# Antibody mutations at a helical site on a DUF1844 protein

This site on a DUF1844 domain-containing protein from Desulfobacterales posed a problem of mixed chemistry. Its helices placed leucines and isoleucines beside serines, asparagines and glutamates, with proline-containing loops nearby. A binder had to cover greasy surface without stranding polar groups. All structures and outcomes here were computed, not measured in experiments.

Target sequence: MPEINFITFLLSLNSSALVHLGQHADPTSGATAKNLPVAKQTIDVIAMLEEKTRGNLTDEEKRLLTNVLYELRLLYVKETGGE

Starting antibody Fv: VH: QVQLVQSGAEVKKPGSSVKVSCKASGGISLQDLFGWVRQAPGQGLEWVGSVFVALDKTNYARKFQGRVTITADKSSNIAYMELTSLRFEDTAVYYCARSHLFYPLPPPSIINTGMDVWGQGTTVTVSS VL: QSALTQPPSASGSPGQSVTISCTGTYNDFGDDSSVSWYQQHAGKVPKLMIFEDSRRPSGVPDRFSGSKSGNTASLTVSGLQAEDEADYYCSSFNLNTLRAVFGGGTKLTVL

Computed backbone of the complex, before any changes:
Amino acid sequence: MPEINFITFLLSLNSSALVHLGQHADPTSGATAKNLPVAKQTIDVIAMLEEKTRGNLTDEEKRLLTNVLYELRLLYVKETGGE
Amino acid sequence: QVQLVQSGAEVKKPGSSVKVSCKASGGISLQDLFGWVRQAPGQGLEWVGSVFVALDKTNYARKFQGRVTITADKSSNIAYMELTSLRFEDTAVYYCARSHLFYPLPPPSIINTGMDVWGQGTTVTVSS
Amino acid sequence: QSALTQPPSASGSPGQSVTISCTGTYNDFGDDSSVSWYQQHAGKVPKLMIFEDSRRPSGVPDRFSGSKSGNTASLTVSGLQAEDEADYYCSSFNLNTLRAVFGGGTKLTVL
Repeated sequence: MPEINFITFLLSLNSSALVHLGQHADPTSGATAKNLPVAKQTIDVIAMLEEKTRGNLTDEEKRLLTNVLYELRLLYVKETGGE
Repeated sequence: QVQLVQSGAEVKKPGSSVKVSCKASGGISLQDLFGWVRQAPGQGLEWVGSVFVALDKTNYARKFQGRVTITADKSSNIAYMELTSLRFEDTAVYYCARSHLFYPLPPPSIINTGMDVWGQGTTVTVSS
Repeated sequence: QSALTQPPSASGSPGQSVTISCTGTYNDFGDDSSVSWYQQHAGKVPKLMIFEDSRRPSGVPDRFSGSKSGNTASLTVSGLQAEDEADYYCSSFNLNTLRAVFGGGTKLTVL
């Protein structure tokens, strides 16, 4: 069973957001429907984690978190047409 | 739709190096795994190595360790494989291929989608 | 890391079923492994046929099926057709180390 740590947790949140943004089908269920409200909620969870973990992340963890938030926010804006 | 377009054929002398590029037209995602697979004339597929973009984590087949460097550049959307100290037996077609590592909830499971997108291949010929 | 063992060839008549085996060690097929199968027609790039041991990508006919048991993975092609004549490669991926290995390949001939 793969190890749970902050990195693998972030990758799980990113995977969930990408499915709800319509970027991937969910390979466990085969579901392909967007759910932009849930995608937004997941992005907000990640943003909350950034605030709550400030000063307590390794350099690798901080780089991944920053990259994930940037990429997901960009995708979300594209999917909503800039709303 | 992702397409992988590789650099052109190379003819190299023994002891030299080659760097093959692989441009991802749809872009590079954090959860992409870029693999390199070679096929010598008349032979089977052989895994060379990979890079997982999110973590910049590389893994190389033992026989290539010390001679290969695999990178991915998100800003240019190009993955690279550099093979040094070339030998005659390195003559092969070199493919780049993309997989995606999916991390479903609840953790800690991981799903590899397999190499579902392949480049056209780059022929590298090592001769004197 | 040694290549996975596949028979060098397999054959069947149109309409029949053919099973191609892929044998490795426990390290190749343990709980944290993922098996894929690739089809390669002469002069073409490989094509993914099976991933995650038994899943089919979109566009792959359901007459292609995969399984994994113990240290052996299997690809079964049912309802054999002329266009199925190709080389077939298994691959094992370790989900913890992110390392892969291919089988030696099997040339499938349709008689």

Numbering runs sequentially along each chain, without an antibody numbering scheme. Initially, heavy CDR-H3 lay across the target's N-terminus, first helix and following loop. CDR-H1 reached that helix and a later one, while CDR-H2 touched target I7 and L11. Each variant was built on the baseline, the best design so far, and compared with it.

## Heavy F52S and Y103H

Variant F52S/Y103H behaved as a compromised binder in the predictions. Serine gave up heavy F52's contact with target L11. Histidine traded the tyrosine's packing on target T8, L11 and S12 for S15, S16 and V19 as the pose shifted. Both mutations withdrew a ring from target L11, a plausible cost.

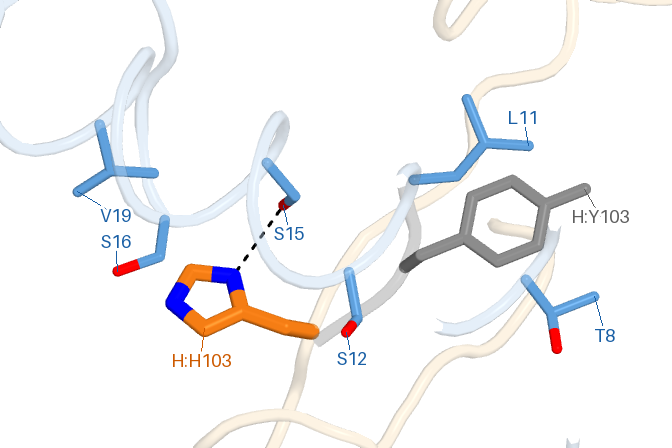
Heavy Y103H near target L11, S12 and S15, with the old side chain gray, the new one orange and target residues blue. The close-ups each come from a single predicted structure, whose polar contacts are dashed; the description keeps to bonds found in a majority of the models.

## Heavy Y103D, L105I and P107F

When Y103D, L105I and P107F were introduced, predicted binding weakened. Aspartate hydrogen-bonded to target S12 but left T8 and L11, and isoleucine lost hold of S12. In a shifted pose, phenylalanine moved from target I4 to F9 and L13. The new contacts apparently could not replace the old packing.

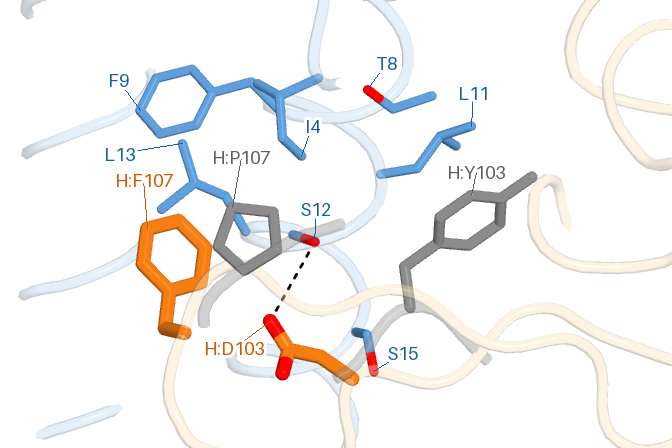
Heavy Y103D and P107F with target F9, L11, S12 and L13.

## Heavy Y103W, P107I and I111T

Relative to the baseline, Y103W, P107I and I111T made a far poorer predicted binder. Tryptophan kept the tyrosine's partners, threonine stayed on target P27, and heavy 107 lost target I4. These modest changes did not explain so large a drop.

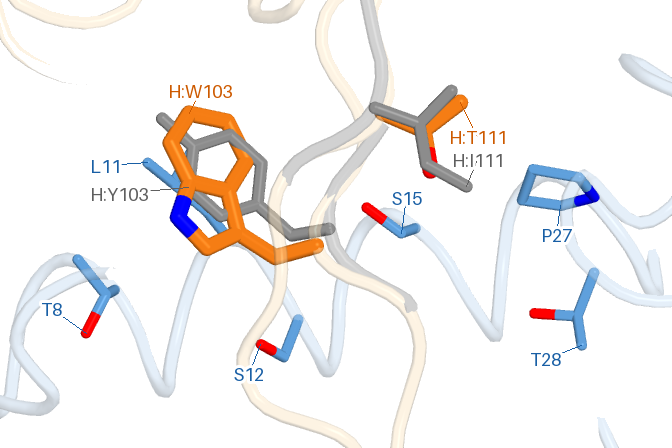
Heavy Y103W and I111T with target T8, L11, S12 and P27.

## Heavy L55F and P107F, light D32Y

Computed affinity fell sharply with heavy L55F, heavy P107F and light D32Y. Heavy F55 extended from target I7 to E60 and L64, and light Y32 added packing on target M1. However, heavy F107 lost target I4 and heavy F52 lost target L11. The extra bulk in CDR-H2 may have displaced F52.

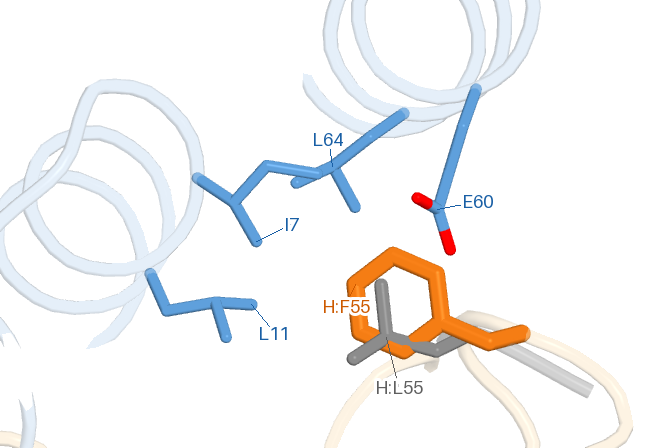
Heavy L55F with target I7, L11, E60 and L64.

## Heavy F102I, P108M and I111F

F102I, P108M and I111F were flagged for a predicted affinity loss. Heavy 102 exchanged target S15, V19 and P27 for H24, while heavy 111 stayed on target P27. Methionine only grazed the N-terminus that heavy P108 had nestled against, and light D32 lost its hydrogen bond there. A compact proline may suit that spot better than a flexible chain.

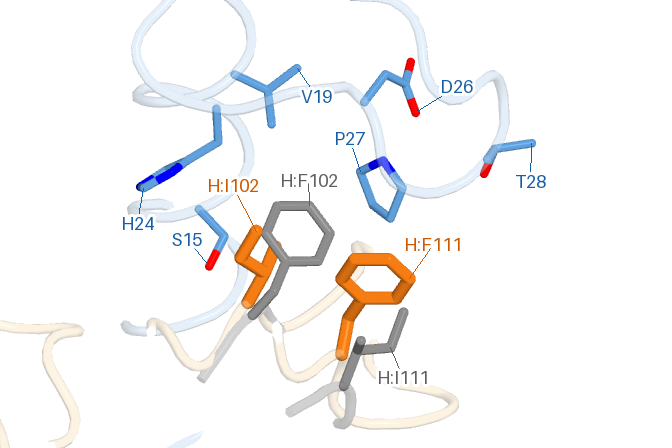
Heavy F102I and I111F with target V19, H24 and P27.

## Heavy L30I, L55I and P104T

Variant L30I/L55I/P104T was modelled as an improved binder, and all three mutations entered the baseline. Heavy 30 kept target N67, V68 and E71, heavy 55 moved from target I7 to E60, and heavy 104 left target T28. Nearby, heavy F102 gained target H24 and heavy L105 gained target F9, although heavy P107 lost target I4. Removing a proline may have let CDR-H3 settle differently.

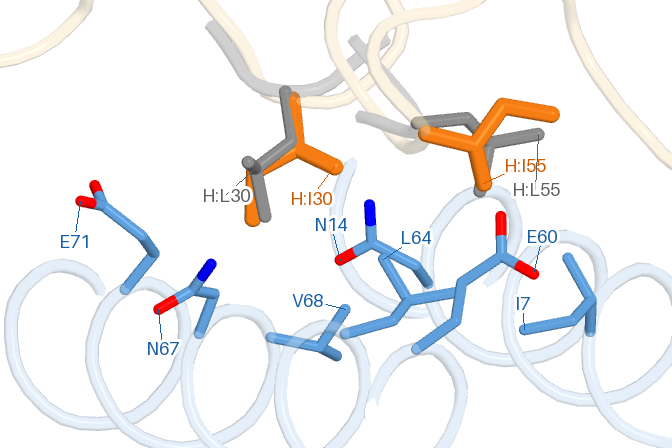
Heavy L30I and L55I with target I7, E60, V68 and E71.

## Heavy Y103F and L105P

Adding Y103F and L105P weakened predicted binding. Phenylalanine preserved the tyrosine's contacts, including the backbone hydrogen bond to target S15. Proline merely brushed target S12, where leucine had covered I4, F9 and S12. That lost hydrophobic packing was the likelier cause.

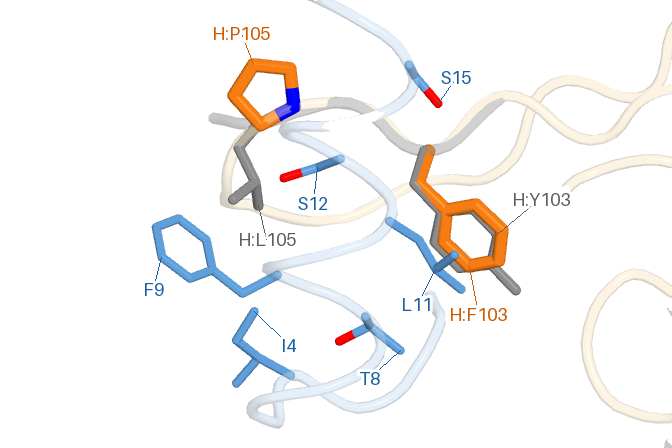
Heavy Y103F and L105P with target I4, F9, L11 and S12.

## Heavy A54V, Y103E and S109L

A54V, Y103E and S109L left the antibody a far poorer predicted binder. Heavy A54 and S109 had been peripheral, whereas heavy Y103 had rested on target T8, L11 and S12. Burying a charge there could be costly, but the variant yielded no reliable pose from which to judge.

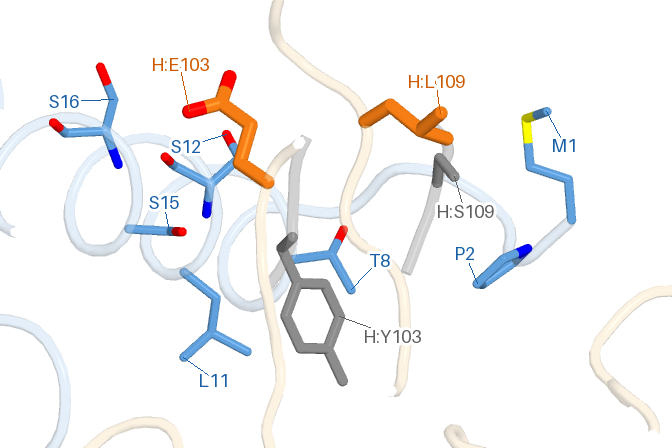
Heavy Y103E and S109L with target P2, T8, L11 and S12.

## Heavy I55V, Y103N and L105N

Predicted affinity declined with I55V, Y103N and L105N. Valine added target I7 to E60, but heavy N103 slid to target S15 and S16, and heavy N105 found no lasting partner. The pose shifted, pulling heavy I30 off target N67, V68 and E71. Small amides seemed poor substitutes for the large side chains seating CDR-H3.

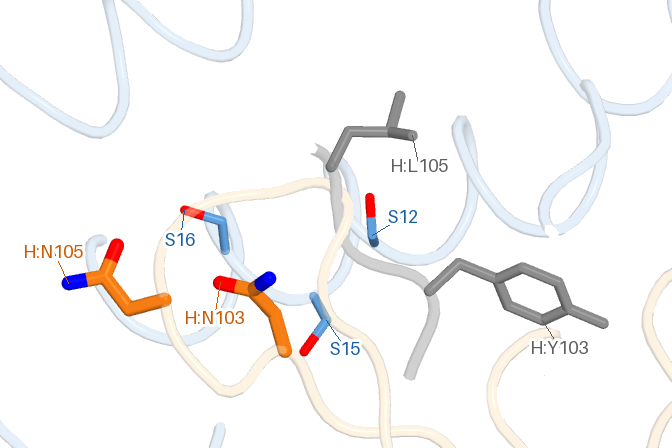
Heavy Y103N and L105N with target S12, S15 and S16, the old binder overlaid on the new pose.

## Heavy I30L and F52L

I30L with F52L registered a large predicted loss of affinity. Heavy 30 kept its partners, but leucine at heavy 52 no longer held target L11, and heavy P108 lost target P2. As with serine earlier, the contact with L11 seemed to need the ring's reach.

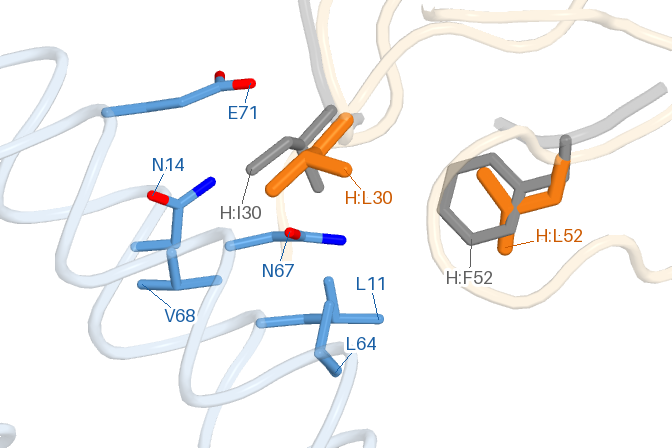
Heavy I30L and F52L with target L11, N67, V68 and E71.

## Heavy P108Y, light R55P and N96D

The variant with heavy P108Y and light R55P and N96D behaved as a weaker binder in the model. Tyrosine exchanged target M1 for T8, and light D96 drifted from target P2. Light R55 had hydrogen-bonded to the backbone of target P27 and T28, which proline, lacking a donor, could not do. Heavy L105 also lost target F9, so several causes were plausible.

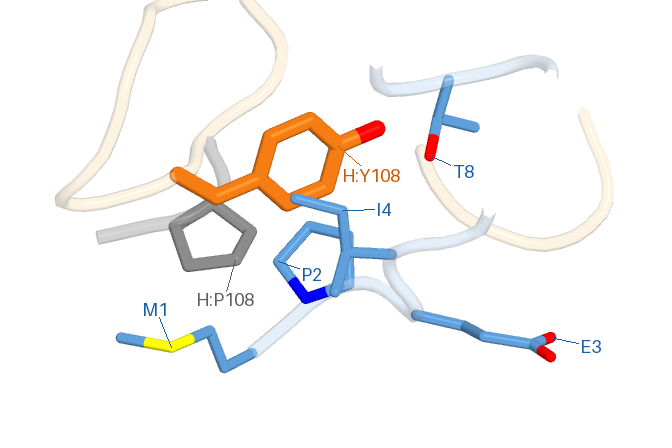
Heavy P108Y with target M1, P2, I4 and T8.

## Heavy I111V, light N96L

With heavy I111V and light N96L, predicted binding was essentially unchanged, and neither was adopted. Valine still rested on target P27, and leucine packed against target P2, which asparagine had only skimmed. Both could have been neutral, or their effects could have cancelled.

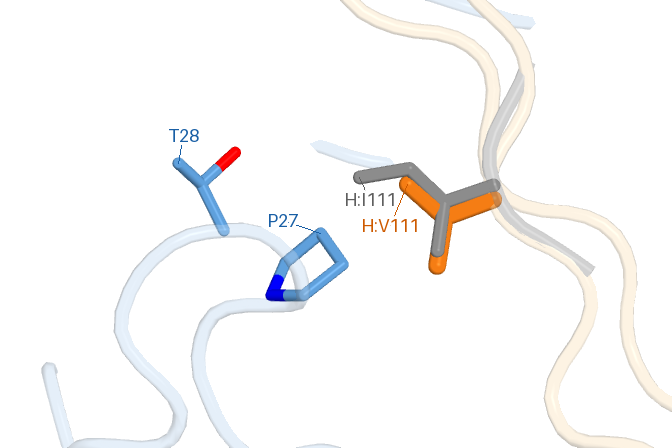
Heavy I111V with target P27 and T28.

## Heavy A54V, F102N and P108S

Against the baseline, A54V, F102N and P108S made a much poorer predicted binder. Valine moved onto target L11 and L64, but heavy F52 lost L11. Asparagine surrendered packing on target H24 and P27, and serine loosened the grip on target M1, P2 and I4. New hydrogen bonds from CDR-H3 apparently did not compensate.

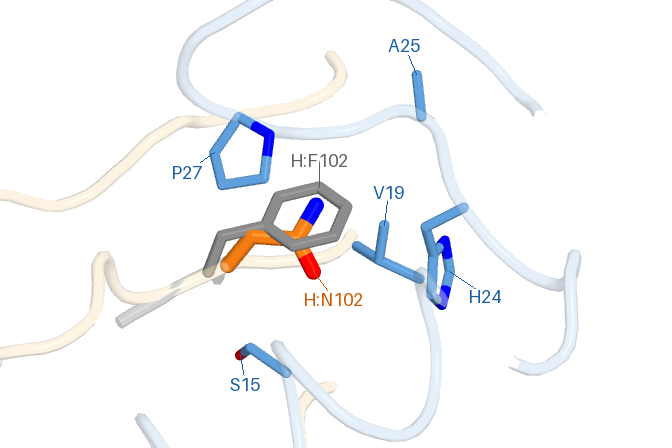
Heavy F102N with target S15, H24 and P27.

## Heavy S29R, I55L and T104L

Computed affinity rose with S29R, I55L and T104L, which were all carried forward. Heavy 29 went from brushing target L18 to brushing Q23, E71 and L75. The restored heavy L55 returned from target E60 to I7, and heavy L104 added glancing contact with target P27 and T28. Leucine against isoleucine and arginine near glutamate were sensible pairings, though neither was tested alone.

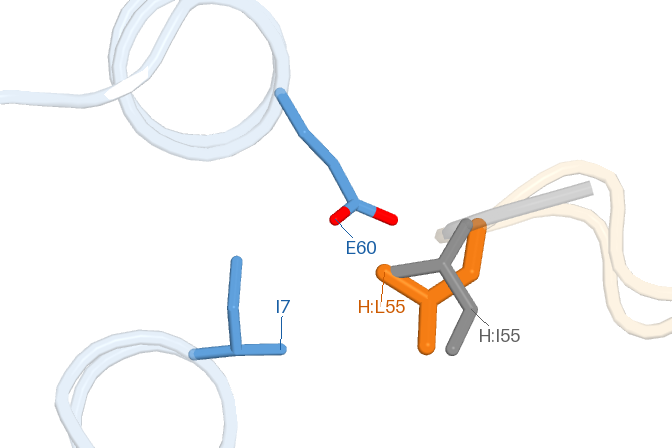
Heavy I55L with target I7 and E60.

## Heavy R29H, Y103F and L105G

R29H, Y103F and L105G signalled a predicted loss of affinity. Histidine only grazed target E71, losing Q23 and L75, while phenylalanine again matched the tyrosine's contacts. Glycine abandoned the leucine's packing on target F9 and S12, again suggesting that heavy 105 needed a long hydrophobic side chain.

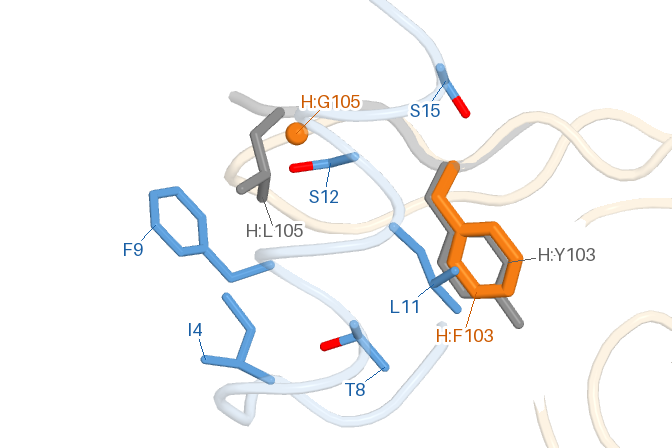
Heavy Y103F and L105G with target F9, L11 and S12.

## Heavy I30L, light N96L

The variant pairing heavy I30L with light N96L was predicted to bind better and became the baseline. Heavy L30 kept its packing and added a backbone hydrogen bond to target E71. Light L96 packed on target P2, where asparagine had no stable contact. Both had appeared in discarded variants, showing how companions and background can obscure a mutation's value.

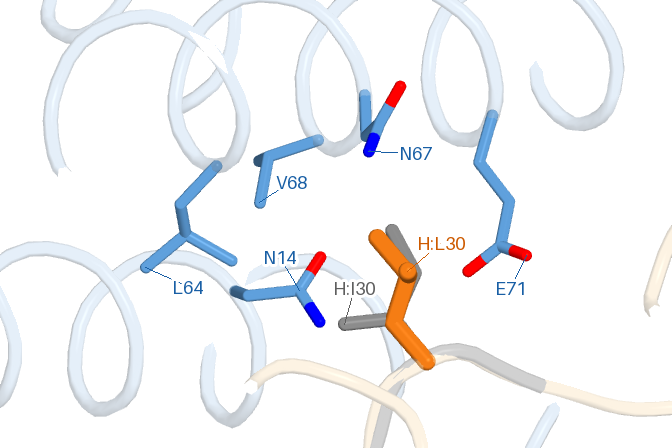
Heavy I30L with target N67, V68 and E71.

## Heavy Q31V and Y103Q, light D32L

When heavy Q31V, heavy Y103Q and light D32L went in, modelled binding weakened greatly. Heavy Q103 retained the tyrosine's contacts. Valine, however, moved to target L18 and forfeited hydrogen bonds to N14 and S15, while light L32 lost the bond to target M1's backbone. Nonpolar replacements probably left these polar groups unsatisfied.

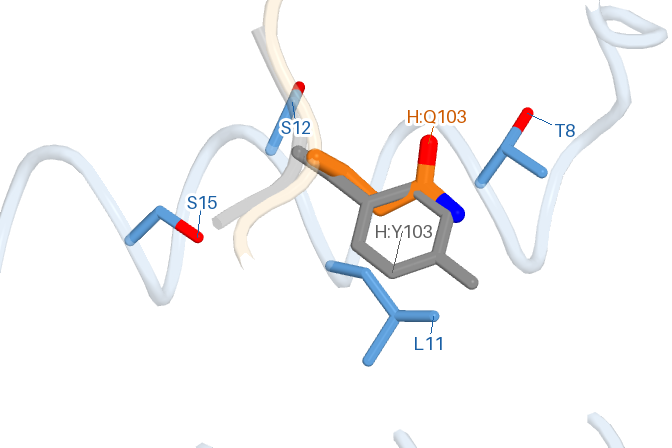
Heavy Y103Q with target T8, L11, S12 and S15.

## Heavy Q31T, F102Y and P107V

Q31T, F102Y and P107V produced a far poorer predicted binder than the baseline. Tyrosine added a hydrogen bond to target H24, and heavy 107 had little contact to lose, though heavy L105 slipped off target I4. Threonine lost the bonds to target N14 and S15, suggesting that heavy 31 needed length as well as polarity.

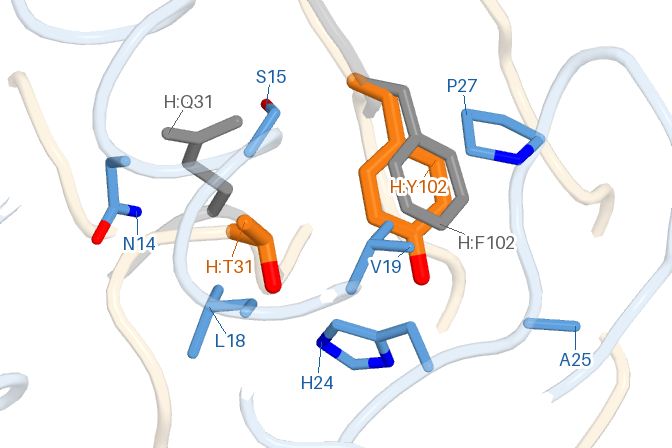
Heavy F102Y and Q31T with target N14, S15, H24 and P27.

## The resulting design

The best design came from the heavy I30L and light N96L variant, and was predicted to bind far better than the start. Its net mutations were heavy S29R, heavy P104L and light N96L. In its confidently modelled interface, heavy R29 hydrogen-bonded to target Q23 and packed on E71 and L75.

Final sequence: VH: QVQLVQSGAEVKKPGSSVKVSCKASGGIRLQDLFGWVRQAPGQGLEWVGSVFVALDKTNYARKFQGRVTITADKSSNIAYMELTSLRFEDTAVYYCARSHLFYLLPPPSIINTGMDVWGQGTTVTVSS VL: QSALTQPPSASGSPGQSVTISCTGTYNDFGDDSSVSWYQQHAGKVPKLMIFEDSRRPSGVPDRFSGSKSGNTASLTVSGLQAEDEADYYCSSFNLLTLRAVFGGGTKLTVL

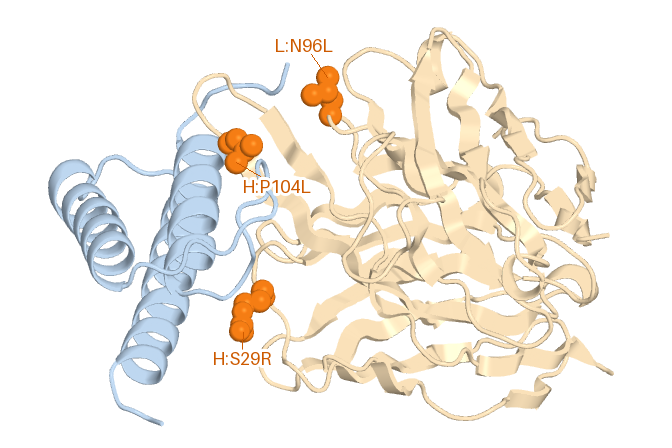
The final complex, with the target pale blue, the binder pale orange and side chains that differ from the start as orange spheres.

## What this target wants

Because mutations came in groups, these preferences are inferences. Along the first helix, the predictions favored rings at heavy 52 and 103 over target L11, leucines at heavy 55 and 105 for target I7 and F9, and glutamine at heavy 31 to bond with target N14 and S15.

Around that core, they favored heavy R29, L30 and K74 near target E71, the lysine forming a salt bridge. Heavy F102 and a hydrophobic heavy 111 covered target P27. Heavy P108 and light L96 packed on target P2, while light D32 and R55 supplied hydrogen bonds to the target backbone.

The predictions disfavored shrinking heavy 52, 102 or 105, shortening heavy 31, crowding CDR-H2, and putting small polar or acidic residues at heavy 103. New contacts generally did not pay for losing these established ones.